Scientist: The target is a thioredoxin domain-containing protein from Betaproteobacteria: MSNRLMSNLLVACLCAEWCDTCRKYRPDFVALGQEFSQHRFVWIDIEDQGDLVIDIEIENFPTLLVAQGSRLLFAGTMLPHIGHLRRLLQTLDESAVPQVGELSPVELAAFHTLAAQLDRGKA

The starting nanobody, numbered sequentially, is: QVQLQESGGGLVQAGGSLRLSCAASGGTISRYVMGWFRQAPGKEREFVAASRRRGGTTYYADSVRGRFTISRDNAKNTVYLEMNSLKPEDTAVYYCAAARYLYNGRIPEGRVLFWGQGTQVTVSS

Predicted starting complex, target first:
């Protein structure tokens, strides 16, 4: 039995419709959400839903947020191959060290704010 | 809505230096990735440099890396481009730009929100 496989994660992808990489990634993201139905997968178009992500400074696509409640487990750019996100979700447990790269405290706070907003506005 | 006004362009000899300024009004640059583009006669406008909203990492086109430096002063609502070791190939109209985000280490030109009017830089041989 895998050690403490997580459930009810928020998995959010920040992308833009004009970007070819995003258009190619989205079907894979949706399919992965069906594979991991215990988690909530959210696709955010940063131009259509700009108010949600106004404080996040995006440097490339896709930009991912993986959270459990208030705890960030991943935040930042991910290579646009769905296998990377799949492997992340397969290996996360409650002892995992958050993978937030070299984000500053202000950048981390922006991702915390987004996670909280998505949790409140999921309906 | 943000208005951008460039200044500091002019004529300079090859090897010389020039500093461009971009003053913003109607909004604060702290909410934007700020950058510079340029357009030489008969060519498409091209990315030159970008600065993240809070400063920190800066980005440059390969053709200007090591010679140009972008900086910002959010308190003065102003962005600068310091251009050193200028070459005739740097002759262009330089445009200040504001955008929400970066993609692949540059501002996507089609996603620029606000443009300046441009300032001419001419580098003589």
């Amino acid at each position: 039995m895998s050690n403490r496989l997580m459930s009810n994660l928020l998995v959010a992808c920040l992308c833009a419709e004009w970007c070819d990489t995003c258009r190619k990634y989205r079907p894979d993201f949706v399919a992965l959400g069906q594979e991991f139905s215990q988690h909530r997968f959210v696709w955010i178009d940063i131009e259509d839903q700009g108010d949600l992500v106004i404080d996040i400074e995006i440097e490339n696509f896709p930009t991912l947020l993986v959270a459990q409640g208030s705890r960030l487990l991943f935040a930042g750019t991910m290579l646009p191959h769905i296998g990377h996100l799949r492997r992340l979700l397969q290996t996360l447990d409650e002892s995992a060290v958050p993978q937030v790269g070299e984000l500053s405290p202000v950048e981390l706070a922006a991702f915390h704010t987004l996670a909280a907003q998505l949790d409140r506005g999921k309906a | 809505q943000v208005q951008l006004q460039e200044s500091g362009g002019g004529l300079v000899q090859a090897g010389g230096s020039l500093r461009l300024s971009c003053a913003a009004s109607g909004g604060t640059i702290s909410r934007y990735v700020m950058g510079w583009f340029r357009q030489a006669p008969g060519k498409e406008r091209e990315f030159v440099a970008a600065s993240r909203r809070r400063g920190g990492t800066t980005y440059y086109a390969d053709s200007v890396r090591g010679r140009f430096t972008i900086s910002r002063d959010n308190a003065k609502n102003t962005v600068y481009l310091e251009m050193n070791s200028l070459k005739p190939e740097d002759t262009a109209v330089y445009y200040c730009a504001a955008a929400r985000y970066l993609y692949n280490g540059r501002i996507p030109e089609g996603r620029v929100l606000f443009w300046g009017q441009g300032t001419q830089v001419t580098v003589s041989s």

Colleague: All structures and binding changes here come from computer predictions, not from laboratory measurements.

Scientist: Binder R54, in CDR2, rests against target V106. Binder L102, in CDR3, touches target E59 and pairs backbones with I58. Is the R54Y, L102F mutant predicted to bind better, worse or the same?

Colleague: Worse. It has no reliable pose, so contacts cannot explain why. The starting sequence remains the working design.

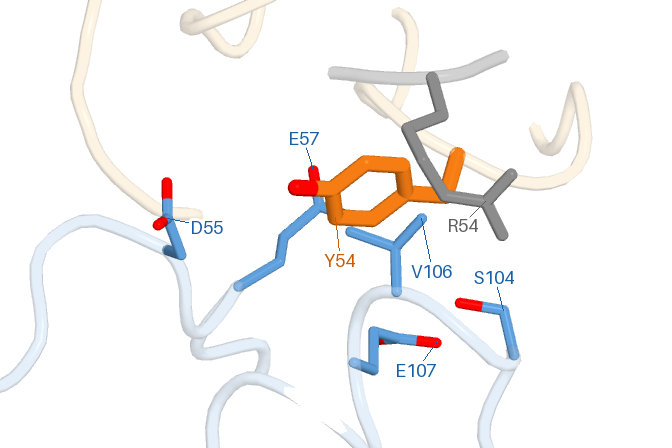
R54Y near target E57, V106 and E107, with the old side chain gray, the new one orange and target residues blue. The close-ups each come from a single predicted structure, whose polar contacts are dashed; only those that persist from model to model count as bonds in the text.

Scientist: In CDR3, A99 makes no lasting contact and N104 hydrogen-bonds to target N60. Which way do A99G and N104L shift predicted affinity?

Colleague: Downward, so both are dropped. G99 makes no lasting contact either, and L104 only grazes target E59 and N60. Leucine's side chain cannot hydrogen-bond, though glycine could also loosen the loop.

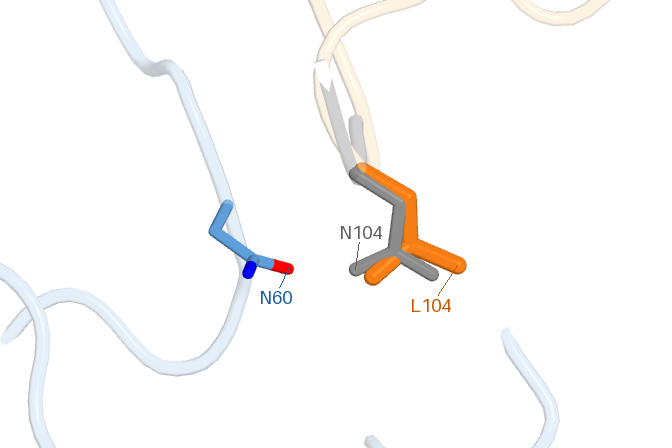
N104L beside target N60.

Scientist: R52, in CDR2, forms salt bridges with target E57, E59 and E107. Is it true that R52N with R54M, at the target V106 contact, weakens predicted binding?

Colleague: Yes, and no dependable pose emerges. Losing two positive charges beside an acidic patch may matter, but their effects cannot be separated.

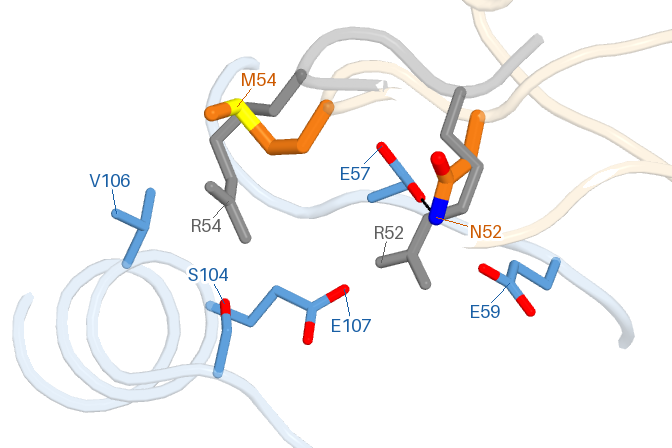
R52N and R54M near target E57, E59, V106 and E107.

Scientist: Y101, in CDR3, hydrogen-bonds to target W18 and E47 and lies against W18, I46, I58 and F61. Is the predicted effect of Y101W, with N104R at the target N60 contact, positive, negative or null?

Colleague: About null, so the working design stands. W101 meets target I46, V53 and I58 without tyrosine's hydrogen bonds. R104 pairs backbones with target E59, while binder L102 loses its backbone bond to I58. Gains and losses may cancel.

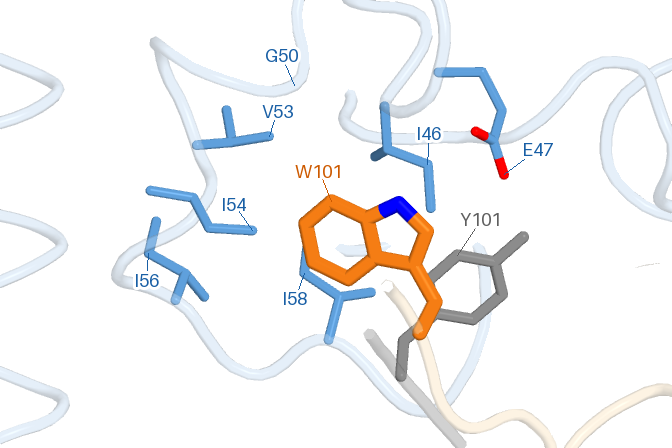
Y101W among target I46, V53 and I58.

Scientist: R52G removes the arginine bridging three target glutamates, and L102F changes the leucine beside target I58 and E59. Better, worse or the same?

Colleague: Better, by prediction, and this becomes the working design. G52 scarcely reaches target E57. F102 keeps the backbone bond and covers target E57 and E59, while binder R31 and V33 gain contacts with target I54 and E57, respectively. Glycine may make room for the ring. Those salt bridges appear dispensable here, and L102F's earlier loss probably depended on its context.

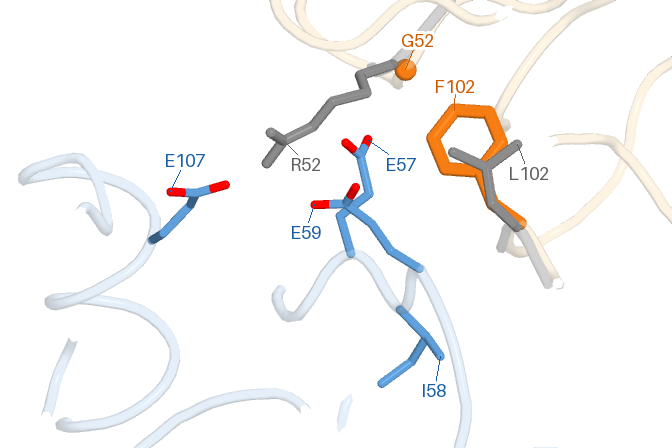
L102F and R52G near target E57, I58, E59 and E107.

Scientist: R100, in CDR3, hydrogen-bonds to the backbone of target I46, and Y101 to target W18 and E47. Where do R100Y and Y101F send predicted affinity?

Colleague: Sharply downward, with no trustworthy pose. Phenylalanine lacks tyrosine's hydroxyl, and position 100 loses its long, charged hydrogen-bond donor. Either could be responsible.

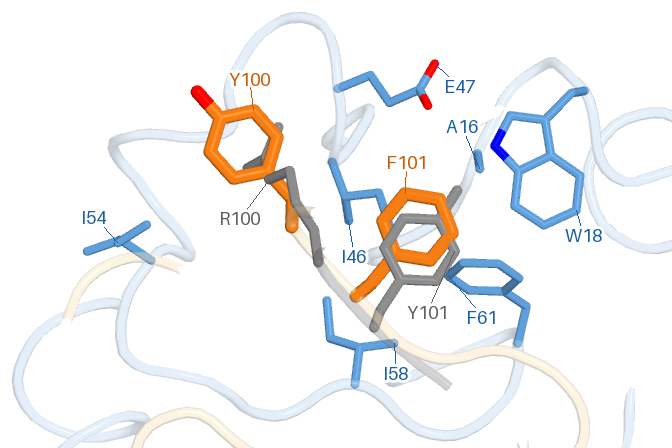
Y101F and R100Y near target W18, I46, E47 and F61.

Scientist: T57, in the binder's CDR2, brushes target E57 and E59. Does T57Y, with R100N at the target I46 contact, bind more poorly?

Colleague: Yes, far more poorly in the prediction, which cannot place it reliably. Asparagine may be too short to replace arginine, or tyrosine may crowd the glutamates.

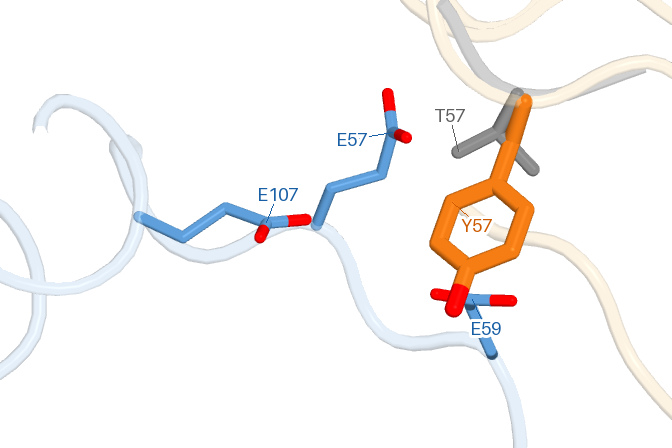
T57Y laid onto the earlier design's pose, near target E57, E59 and E107.

Scientist: R31, in CDR1, touches target I54. R53, in CDR2, touches target D55 and hydrogen-bonds to I54's backbone and to E57. Are R31H and R53K together positive, negative or null?

Colleague: Positive for predicted affinity, and both join the working design. H31 still touches target I54. K53 keeps both bonds and adds one to target I56's backbone. Binder R54 gains a bond to target D55's backbone, while V33 leaves E57. A better fit along this stretch of backbone may explain the gain.

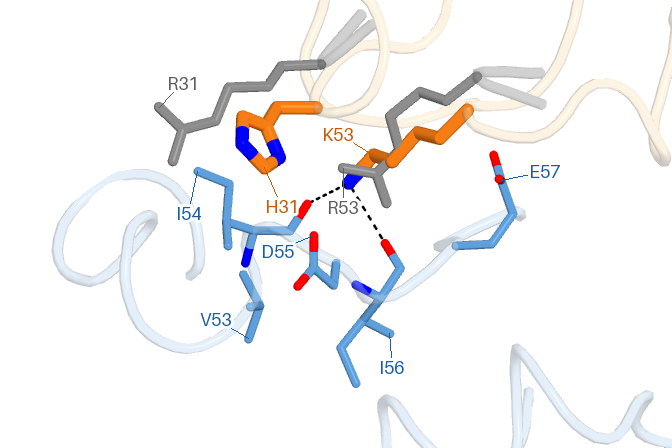
R53K and R31H along target I54, D55, I56 and E57.

Scientist: H31 sits against target I54, and R54 reaches target D55 and V106. How does the H31F, R54N mutant compare?

Colleague: It is predicted to bind worse and is set aside. F31 retains the contact, but N54 loses the bond to target D55 and hardly meets V106. Its shorter reach is a plausible cause, though H31F may contribute.

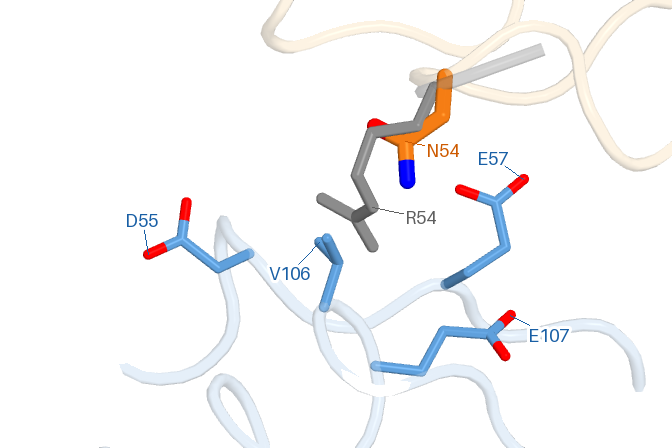
R54N near target D55 and V106.

Scientist: Binder K53 hydrogen-bonds to target I54, I56 and E57, while binder T57 skims target E59. Which way do K53F and T57I move affinity?

Colleague: Upward in the prediction, so the working design takes both. F53 lies along target D55, I56 and E57, keeping its own backbone bond to E57. Binder I57 presses against target E57 and E59. Binder R54 loses its D55 bond and F102 its E57 contact. Added packing seems to outweigh those losses, since even acidic residues offer carbon surfaces to cover.

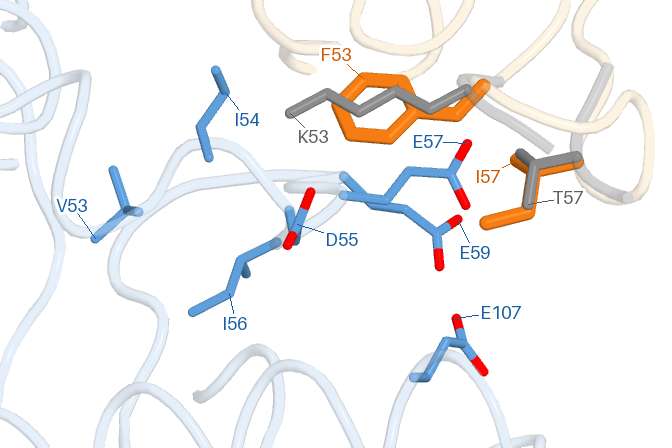
K53F and T57I near target D55, I56, E57 and E59.

Scientist: Binder I57 covers target E57 and E59, and F102 covers target I58 and E59. Does reverting them, with I57T and F102L, weaken binding?

Colleague: Yes, as predicted, so both stay as they were. Binder T57 only brushes target E57, and L102 keeps its backbone bond but loses packing against target I58. New contacts from binder R54 and Y59 to target E57 apparently cannot compensate. This supports the larger hydrophobic pair without singling out either.

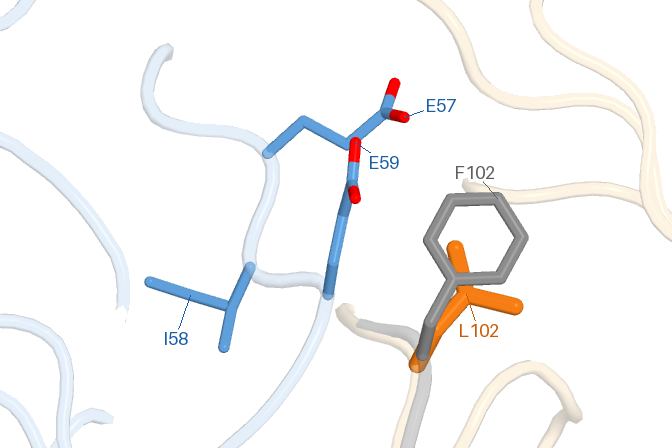
F102L beside target E57, I58 and E59.

Scientist: In CDR3, Y103 nestles against target W18, C19, N60 and F61, while R111 lies on W18 and forms a salt bridge with E47. What is the predicted effect of Y103M with R111K?

Colleague: Strongly negative, without a credible pose. Lysine keeps the charge and methionine is hydrophobic, so the flat shapes of the ring or the guanidinium group may be what counts.

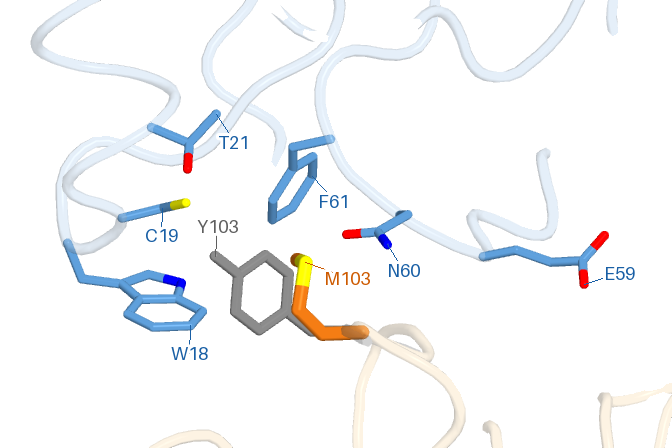
Y103M laid onto the earlier design's pose, near target W18, C19, N60 and F61.

Scientist: Y101 and R111 both engage target W18 and E47. Is the Y101F, R111E mutant better, worse or the same?

Colleague: Far worse by prediction, and its placement is uncertain. It removes the hydroxyl and would put a negative charge beside target E47, plausibly undoing both polar links.

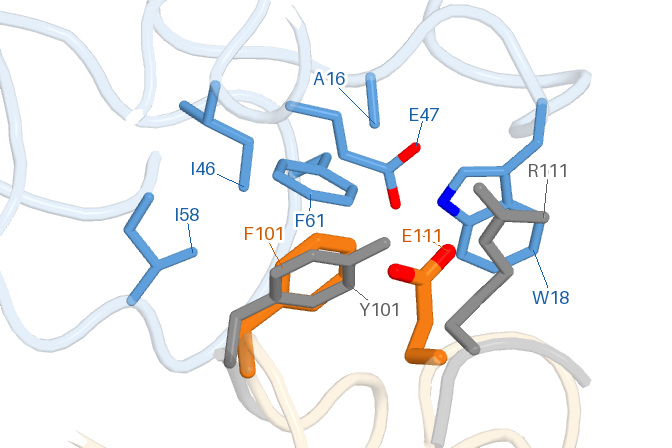
Y101F and R111E laid onto the earlier design's pose, near target W18 and E47.

Scientist: F102 contacts target I58 and E59, and Y103 the patch around target W18 and F61. Which direction for F102W with Y103Q?

Colleague: Predicted affinity falls steeply, and no convincing pose remains. Glutamine may cover that patch poorly, or tryptophan may be too bulky.

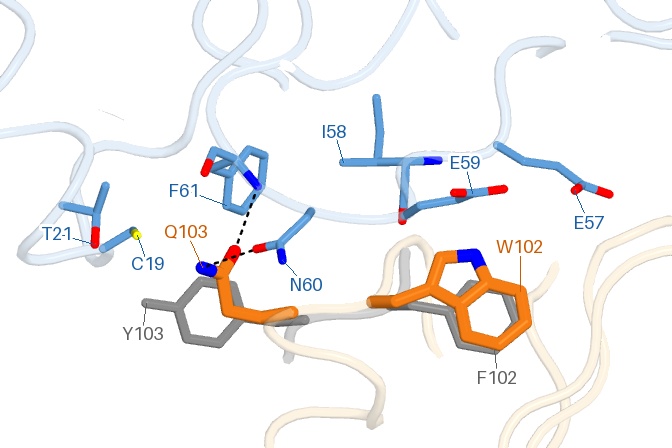
Y103Q and F102W near target C19, I58, E59, N60 and F61.

Scientist: Binder R54 touches target V106, and R100 now hydrogen-bonds to target V53's backbone and leans on I54. Does R54T with R100N bind more poorly?

Colleague: Yes, the predicted loss is large, with no reliable pose. Every replacement at either position accompanies a loss, suggesting that arginine suits both, though none is tested alone.

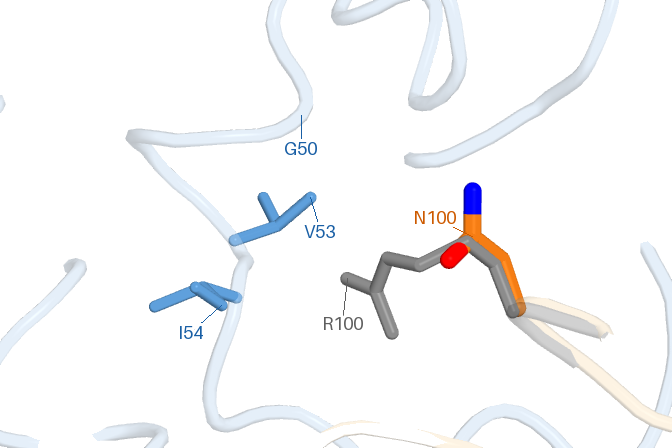
R100N laid onto the earlier design's pose, near target G50, V53 and I54.

Scientist: And F102V, at the target I58 and E59 contact, with R111P, at W18 and E47? Positive, negative or null?

Colleague: Strongly negative in the prediction, with the pose unresolved. Valine offers less surface, while proline cannot form the salt bridge and may distort the loop.

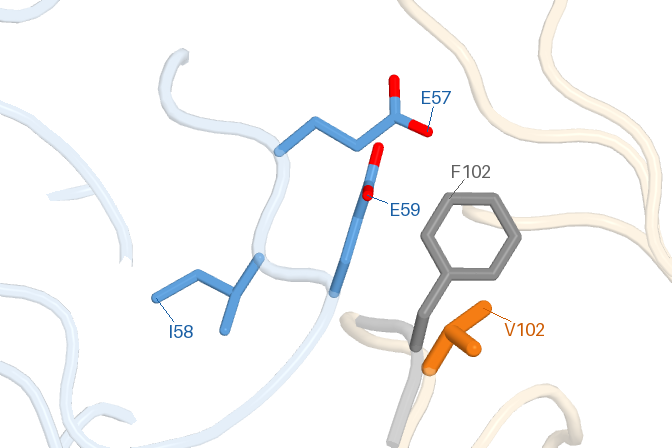
F102V beside target E57, I58 and E59.

Scientist: Which design is best overall?

Colleague: The one carrying R31H, R52G, R53F, T57I and L102F. It has a confidently modelled interface and is predicted to bind far better than the start: QVQLQESGGGLVQAGGSLRLSCAASGGTISHYVMGWFRQAPGKEREFVAASGFRGGITYYADSVRGRFTISRDNAKNTVYLEMNSLKPEDTAVYYCAAARYFYNGRIPEGRVLFWGQGTQVTVSS

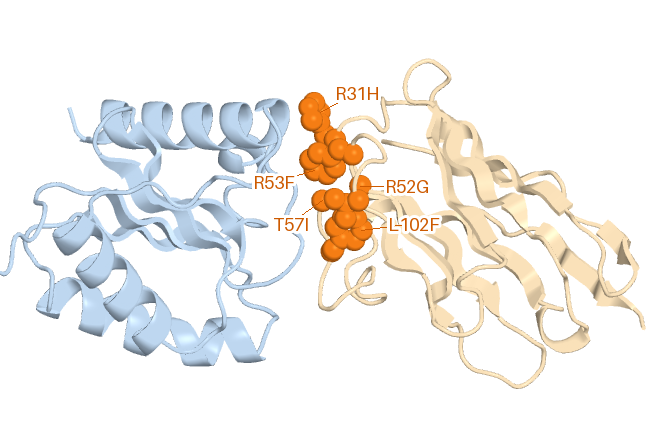
The final complex, with the target pale blue, the binder pale orange and side chains differing from the start as orange spheres.

Scientist: What does this target want from a binder?

Colleague: The predictions favor a CDR3 that surrounds target W18 with Y101, Y103, P108 and R111, with binder Y101 and R111 also engaging target E47. Binder F102 pairs backbones with target I58, and N104 hydrogen-bonds to target N60.

Along target residues 53 to 59, they favor hydrophobic cover from binder F53, I57 and F102, alongside a small G52. Polar links come from binder H31 to target D55, Y59 to target E59 and R100 to target V53's backbone, while binder R54 reaches target V106.

They disfavor replacing binder R54, R100, Y103 or R111, or removing Y101's hydroxyl, although Y101W with N104R is tolerated. All mutations come in pairs, so these individual preferences are inferences.